# Side-chain changes in an antibody Fv against a winged helix-turn-helix domain

The target is a winged helix-turn-helix DNA-binding domain from Prolixibacteraceae: MARIKDKTEKKIVQFLDENGPSFLGEVVKELKLSYSKGLEHVTQLLSKGIIKHSDPPLQYELNSEQK

The starting Fv, with heavy and light chains each numbered sequentially, is: VH: QVQLVQSGAEVKKPGASVKVSCKGSGYDFGKHSHHWVRQAPGQRLEWIGEIFPILRYIKYNQKFKGRVTLTVDISASTAYMELSSLRSEDTAVYYCARAIESAYIPPALDIWGQGTLVTVSS VL: DVVMTQSPLSLPVTPGEPASISCRSSQSLVSRLGNIYLNWYLQKPGQSPQLLIYGASTRASGVPDRFSGSGSGTDFTLKISRVEAEDVGVYYCMQSLQSPLTFGQGTKVEIK

Co-folded model of the target and the binder:
Amino acid sequence: MARIKDKTEKKIVQFLDENGPSFLGEVVKELKLSYSKGLEHVTQLLSKGIIKHSDPPLQYELNSEQK
Amino acid sequence: QVQLVQSGAEVKKPGASVKVSCKGSGYDFGKHSHHWVRQAPGQRLEWIGEIFPILRYIKYNQKFKGRVTLTVDISASTAYMELSSLRSEDTAVYYCARAIESAYIPPALDIWGQGTLVTVSS
Amino acid sequence: DVVMTQSPLSLPVTPGEPASISCRSSQSLVSRLGNIYLNWYLQKPGQSPQLLIYGASTRASGVPDRFSGSGSGTDFTLKISRVEAEDVGVYYCMQSLQSPLTFGQGTKVEIK
């Protein structure tokens, strides 16, 4: 099932796959997104269960439990 | 003008609870994480936890786990910290702070509230 | 927890002279992407802390250029090129790479 249709969300997923757990600021810096756009897309990916919060502080990683 | 304004000083007895409010203005409150930090007299700053409600994220310092609850009312642009089972060593100034929002910035606390003195005494 | 150690803990200065504060962490503060998660705050007498430096070397908005930060890994330095009377207070380093966020002991800068 294709869960990621948004072009930017695909880039975020690819970034996290390549780099591992990352802060939102690192994601938006590398992908040249505004903070608002990065936050919007990360919120969508979280709601879909494609990414999750990492431990330590507010970072994001791919959700390996996602099918 | 971006600012955080906290509720007034509190005097409490051991075993009670305290809830400190932190109202933000001049920015989009929901787009920032908010942190709580305390400073006991003569001591270093101590991180309590953070909350980012639109991301459904809360993280507590394990030292306070079970005694602290962080909440946010986004429509009121207000964060709350509740600390229960108070002890004399919880006497401190409690600060709220927001994390900076930028495309190029690691987590840093750029705006701080004025602080709320909580005194716990018998 | 990442332990943050500052030196000196007390730093009397003469206005117009430089000041230097060291901060050391028990673990590297460099992320896998090479970003540095070390911040500096100033707490002036009777005030809340204010952000001076983030990312080890980037000045926060409105911070004068006499403040500079340097370092990487576990060793960091805050320098004030020419101390002014308004610079008195307690300076704290903080790491934000790992939970819990942790601060140094503070360095009290005062006019001698």

The site spans helices and adjoining loops. Heavy CDR-H2 covers target Leu39, Thr43, Leu46, His53 and Leu58. Heavy Pro107, light Tyr37 and light Leu97 surround target Phe23, while light CDR-L1 hydrogen-bonds to target Glu26 and CDR-L3 meets target Pro56 and Pro57. All structures and binding effects are computed, not measured. Each mutant is built on and compared with the baseline, the best design so far.

1. The predicted verdict on heavy Lys31Glu, heavy Pro107Asn and light Leu101Tyr together is reduced binding. The original residues lie against target Leu39, Phe23 and Pro57, respectively, and the mutant cannot be placed reliably. Disturbing these nonpolar contacts may be costly, but no single change can be blamed.

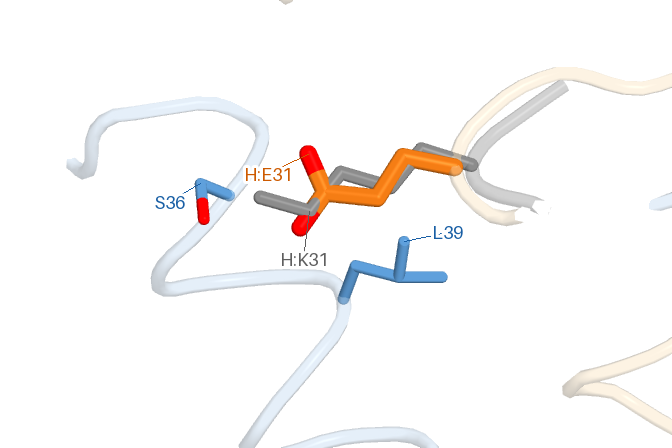
Heavy Lys31Glu near target Ser36 and Leu39, with the old side chain gray, the new one orange and target residues blue. Throughout, dashed lines are the polar contacts of just the one model drawn; some don't hold up in repeat predictions, and the text doesn't count them.

2. The light Leu33Phe mutant's predicted affinity is maintained. The ring keeps leucine's contacts with target Phe15, Asn19 and Glu26 and also reaches Glu30. Light Arg32 gains hydrogen bonds, while light Asn35 stops packing against target Glu26. The added contacts bring no clear advantage, and the change is not kept.

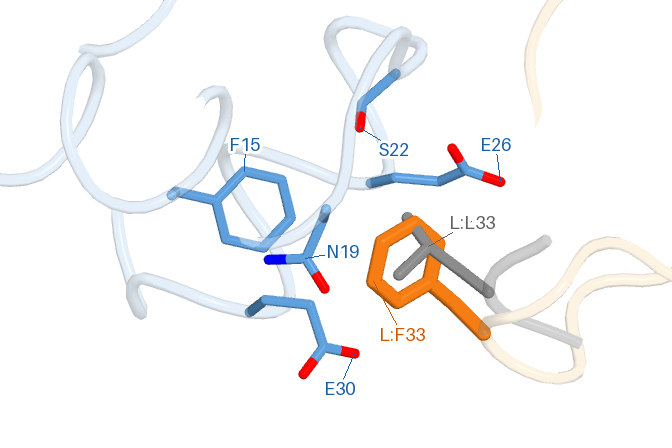
Light Leu33Phe with target Phe15, Asn19, Glu26 and Glu30.

3. For modelled binding, combining heavy Phe52Leu, heavy Leu55Arg and light Ser96Ala is strongly detrimental. In the baseline, heavy Phe52 contacts target Leu39 and Leu58, heavy Leu55 contacts target Leu39, Thr43 and Leu46, and light Ser96 grazes target Phe23 and Pro57. The mutant has no dependable pose. A charge in the largely hydrophobic patch is one possible cause, and loss of the aromatic ring another.

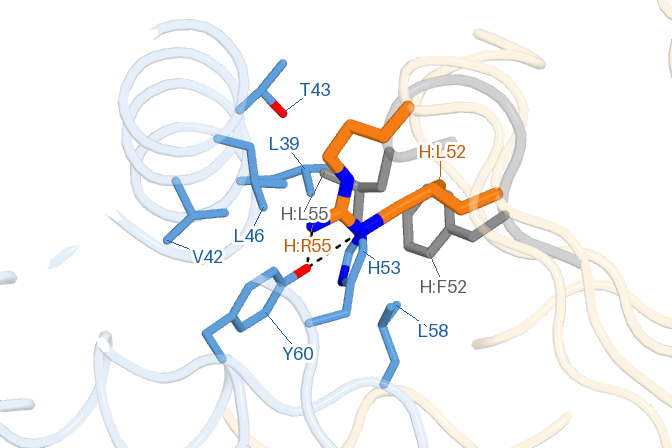
Heavy Leu55Arg and Phe52Leu with target Leu39, Thr43, Leu46 and Leu58.

4. The computed verdict on heavy Leu55Trp is reduced binding. Leucine fits against the target helix bearing Leu39, Thr43 and Leu46, and its backbone hydrogen-bonds to target His53. With tryptophan, no convincing complex emerges, suggesting that the indole is too bulky here.

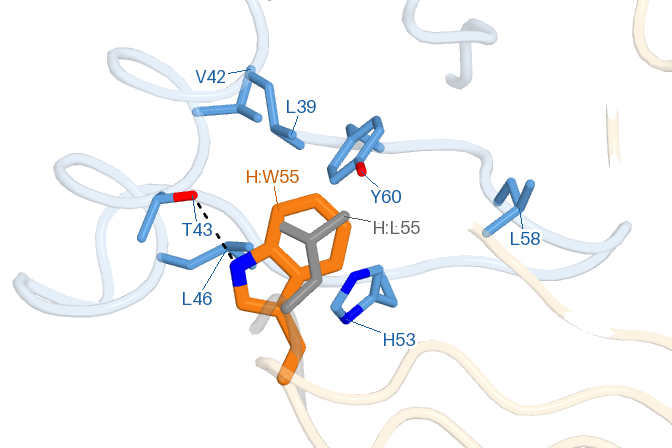
Heavy Leu55Trp with target Leu39, Thr43, Leu46 and His53.

5. The heavy Arg56Gly mutant's expected affinity stays about the same. Arginine only brushes target His53, and glycine makes no lasting contact, so this side chain appears dispensable. The baseline stands.

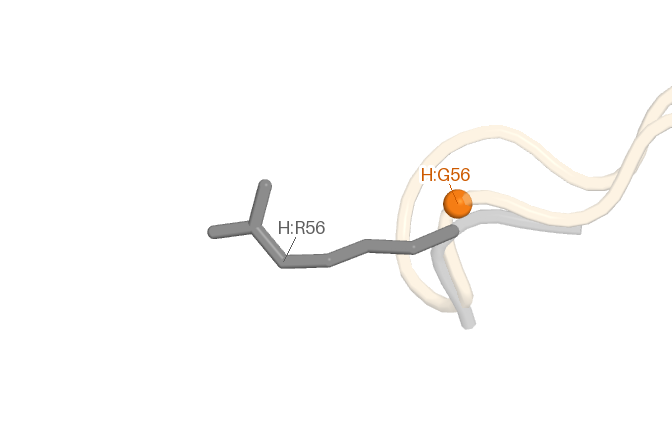
Close-up of heavy Arg56Gly, with no target residue near enough to draw.

6. For predicted binding, heavy Lys59Val is neutral and is not adopted. Lysine forms a salt bridge with target Asp55, which valine does not replace with any stable contact. The bridge may be worth little, as is common when water competes for both charges.

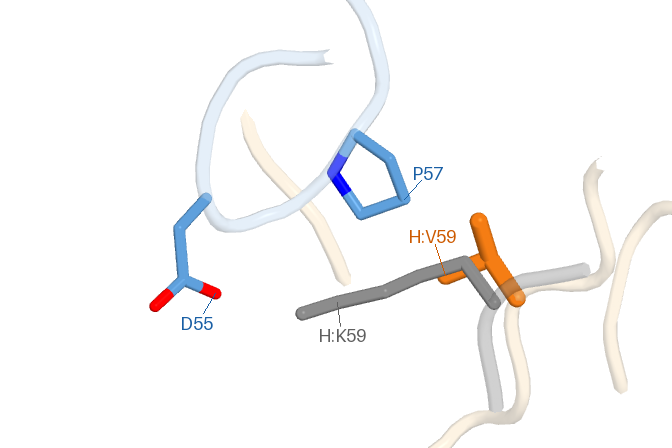
Heavy Lys59Val with target Asp55 and Pro57.

7. The modelled verdict on light Arg32His is essentially unchanged binding. Arginine rests against target Pro21, whereas histidine hydrogen-bonds to the backbone of target Asn19. One contact seems to compensate for the other, and arginine stays.

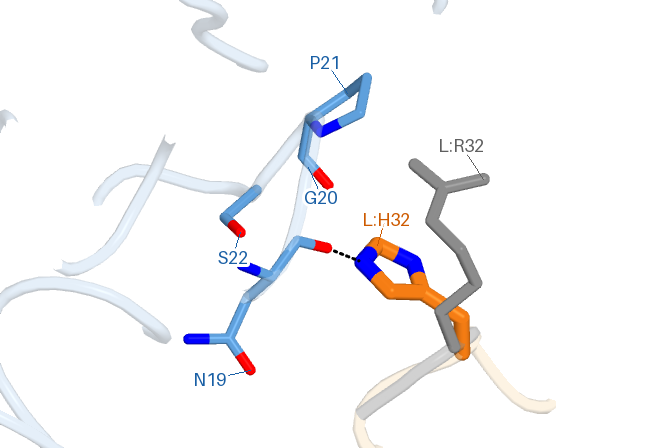
Light Arg32His with target Asn19, Gly20, Pro21 and Ser22.

8. The light Leu97Asp mutant's predicted affinity decreases. Leucine helps enclose target Phe23, and with aspartate the binding mode becomes uncertain. A short, charged side chain probably covers the ring poorly and is costly to strip of water.

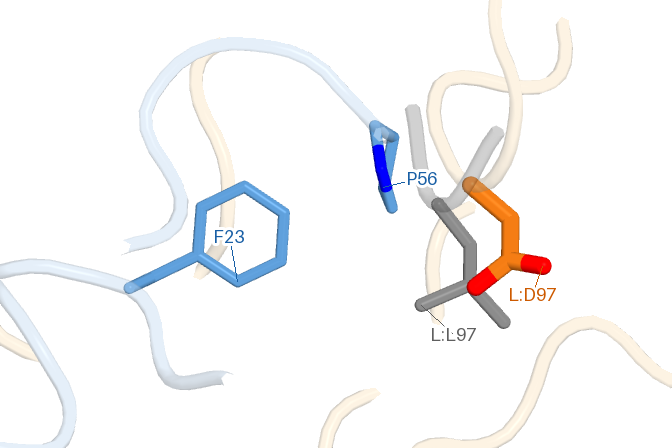
Light Leu97Asp with target Phe23 and Pro56.

9. For computed binding, heavy Tyr57Lys is detrimental. Tyrosine lies against target His53 and Leu58, while the lysine mutant yields no trustworthy pose. Lysine presumably gives up the ring's packing without supplying an adequate substitute.

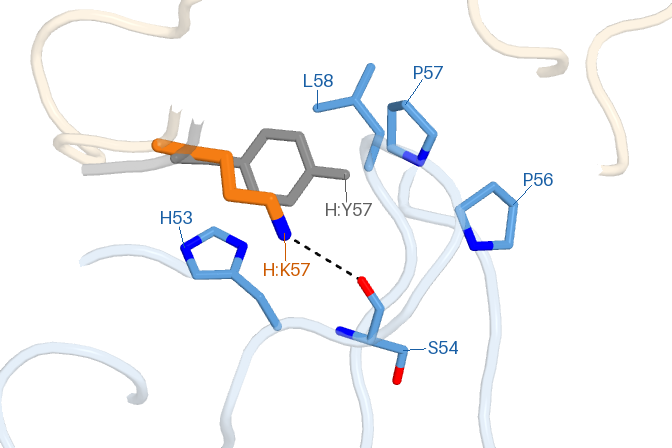
Heavy Tyr57Lys with target His53, Ser54 and Leu58.

10. The predicted verdict on heavy Lys59Arg is about the same binding. The salt bridge to target Asp55 disappears, and arginine only skims target His53. Elsewhere, heavy Glu101 gains contact with target Phe23 and hydrogen bonds to the backbone of target Leu24 and Gly25. The bridge again looks optional, and the baseline is unchanged.

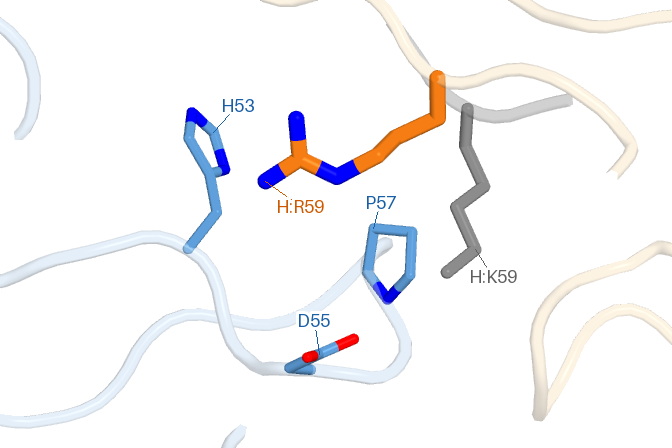
Heavy Lys59Arg with target His53, Asp55 and Pro57.

11. With heavy Phe52Pro, Tyr57Glu and Ala103Phe together, modelled affinity falls sharply. The original aromatics cover target Leu39, His53 and Leu58, and the alanine lightly touches target Gly25, Val28, Lys29 and Tyr35. No reliable complex is obtained. Lost packing, a backbone distorted by proline and crowding by phenylalanine are all plausible causes that this mutant cannot separate.

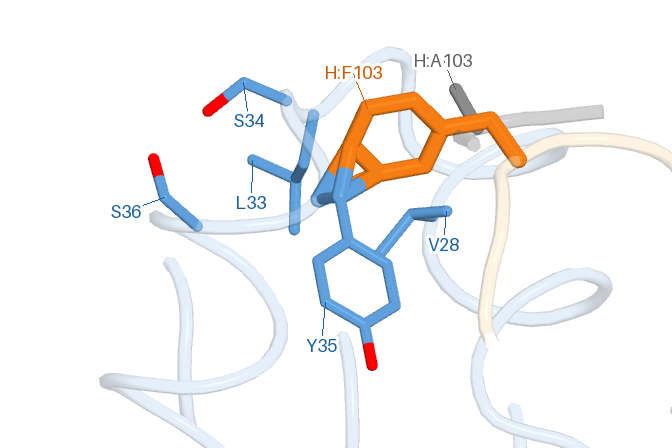
Heavy Ala103Phe with target Val28, Leu33 and Tyr35.

12. For expected binding, light Tyr37Trp is neutral and is not retained. Both rings contact target Phe23, but tryptophan lacks tyrosine's hydrogen bond to target Glu26. Aromatic packing seems to matter more here than the hydroxyl.

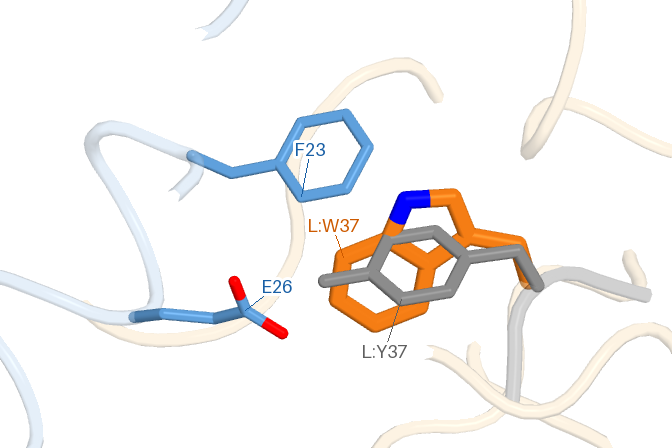
Light Tyr37Trp with target Phe23 and Glu26.

13. The computed verdict on heavy Leu55Val is improved binding, and this mutant becomes the baseline. Valine gives up target Leu39 and Thr43, keeps Leu46, and now lies against His53 while preserving the backbone hydrogen bond to it. Heavy Lys31 also leaves target Leu39. The smaller side chain may let the loop seat better, consistent with the tryptophan result. Heavy Glu101 gains the same contacts as in the neutral mutant 10, so these alone may not explain the improvement.

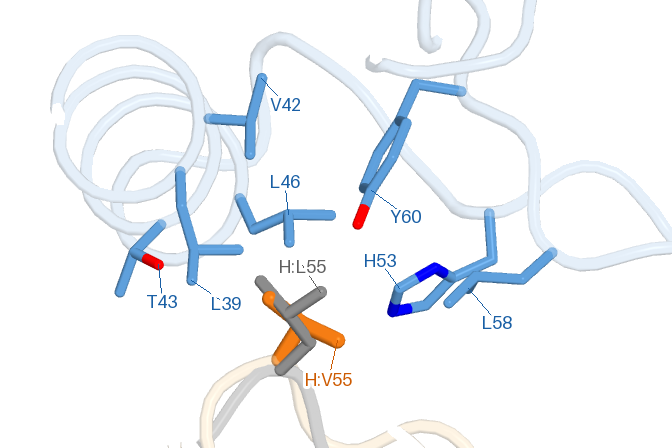
Heavy Leu55Val with target Leu39, Thr43, Leu46 and His53.

14. The light Arg32Lys mutant's predicted affinity decreases, so arginine remains. In the current baseline, it lies against target Asn19 and hydrogen-bonds to that residue's backbone and side chain. Lysine holds no persistent contact, although heavy Lys31 returns to target Leu39. Charge alone seems insufficient, whereas the histidine tolerated earlier does bond to target Asn19.

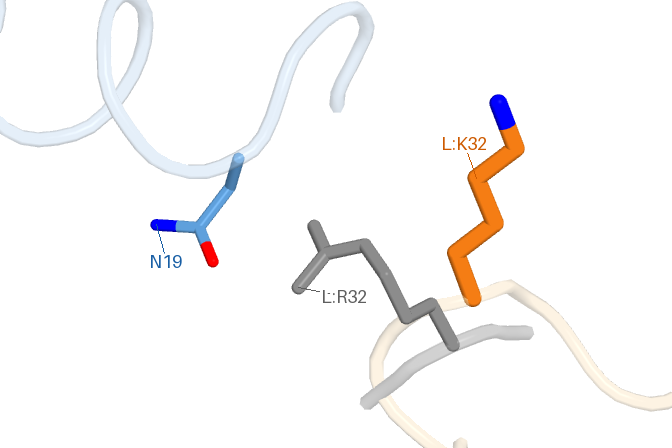
Light Arg32Lys with target Asn19.

15. For modelled binding, combining heavy His35Met, light Ser31Arg and light Leu33Tyr is beneficial, and all three are carried forward. Where serine hydrogen-bonds to target Glu26, arginine forms a salt bridge with it, lies against target Phe23 and bonds to the backbone of target Pro21. Tyrosine keeps leucine's contact with target Glu26, trades Phe15 for Lys29 and Glu30, and hydrogen-bonds to Glu30. Neither residue at heavy position 35 steadily touches the target. Light Tyr37 loses its bond to target Glu26, and heavy Tyr104 its contact with target Lys29. Better pairing with the acidic helix is a likely explanation, though no change is tested alone.

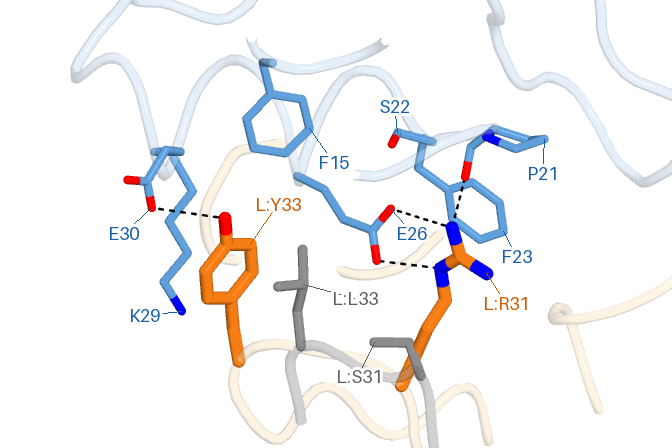
Light Leu33Tyr and Ser31Arg with target Pro21, Phe23, Glu26 and Glu30, the old binder overlaid on the new pose.

16. The predicted verdict on heavy Tyr57Arg is improved binding, and the change is kept. Arginine retains tyrosine's contact with target His53, loses Leu58, and hydrogen-bonds to the backbone of target Ser54 and Asp55. Heavy Met35, Trp47 and Glu50 now close around target Pro57, while heavy Glu101 leaves target Phe23. The branched guanidinium group may bridge backbone carbonyls in a way lysine cannot, although mutant 9 has a different baseline.

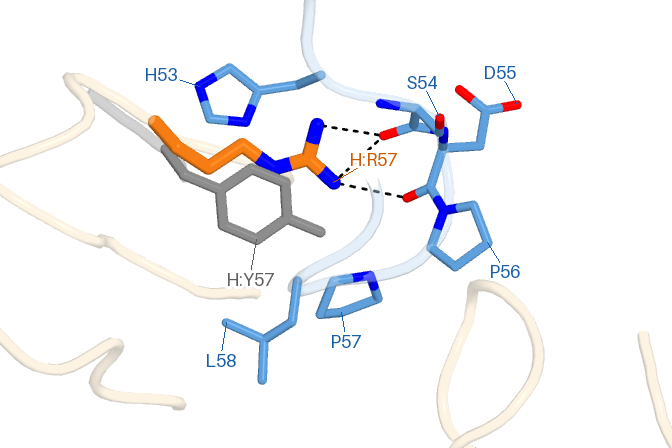
Heavy Tyr57Arg with target His53, Ser54, Asp55 and Pro57.

The best design carries heavy His35Met, Leu55Val and Tyr57Arg with light Ser31Arg and Leu33Tyr. It is predicted to bind far better than the starting Fv, through a confidently modelled interface.

Its sequence is: VH: QVQLVQSGAEVKKPGASVKVSCKGSGYDFGKHSHMWVRQAPGQRLEWIGEIFPIVRRIKYNQKFKGRVTLTVDISASTAYMELSSLRSEDTAVYYCARAIESAYIPPALDIWGQGTLVTVSS VL: DVVMTQSPLSLPVTPGEPASISCRSSQSLVRRYGNIYLNWYLQKPGQSPQLLIYGASTRASGVPDRFSGSGSGTDFTLKISRVEAEDVGVYYCMQSLQSPLTFGQGTKVEIK

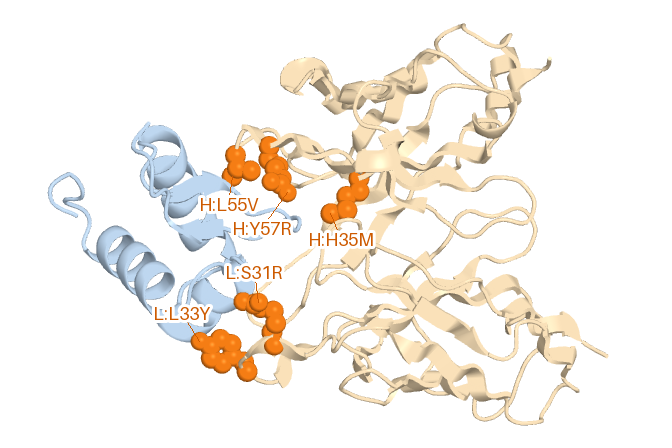
The final complex, with the target pale blue, the binder pale orange and the changed side chains as orange spheres.

Against the target's Leu39, Leu46 and Leu58 patch, the predictions favor hydrophobic side chains: heavy Phe52 and Ile54 as they start, and a compact valine at heavy position 55. At heavy position 57 they favor arginine, which reaches the target loop's backbone. Target Phe23 is best kept enclosed by nonpolar and aromatic groups, here heavy Pro107, light Tyr37 and light Leu97. Around target Asn19, Glu26 and Glu30, the favored design offers long hydrogen-bond donors in light Arg31, Arg32 and Tyr33. Heavy positions 56 and 59 appear tolerant.

The predictions disfavor great bulk at heavy position 55, aspartate at light position 97, and lysine as a stand-in for arginine at heavy position 57 or light position 32. Replacing heavy Phe52 also warrants caution, although the evidence comes only from combined changes.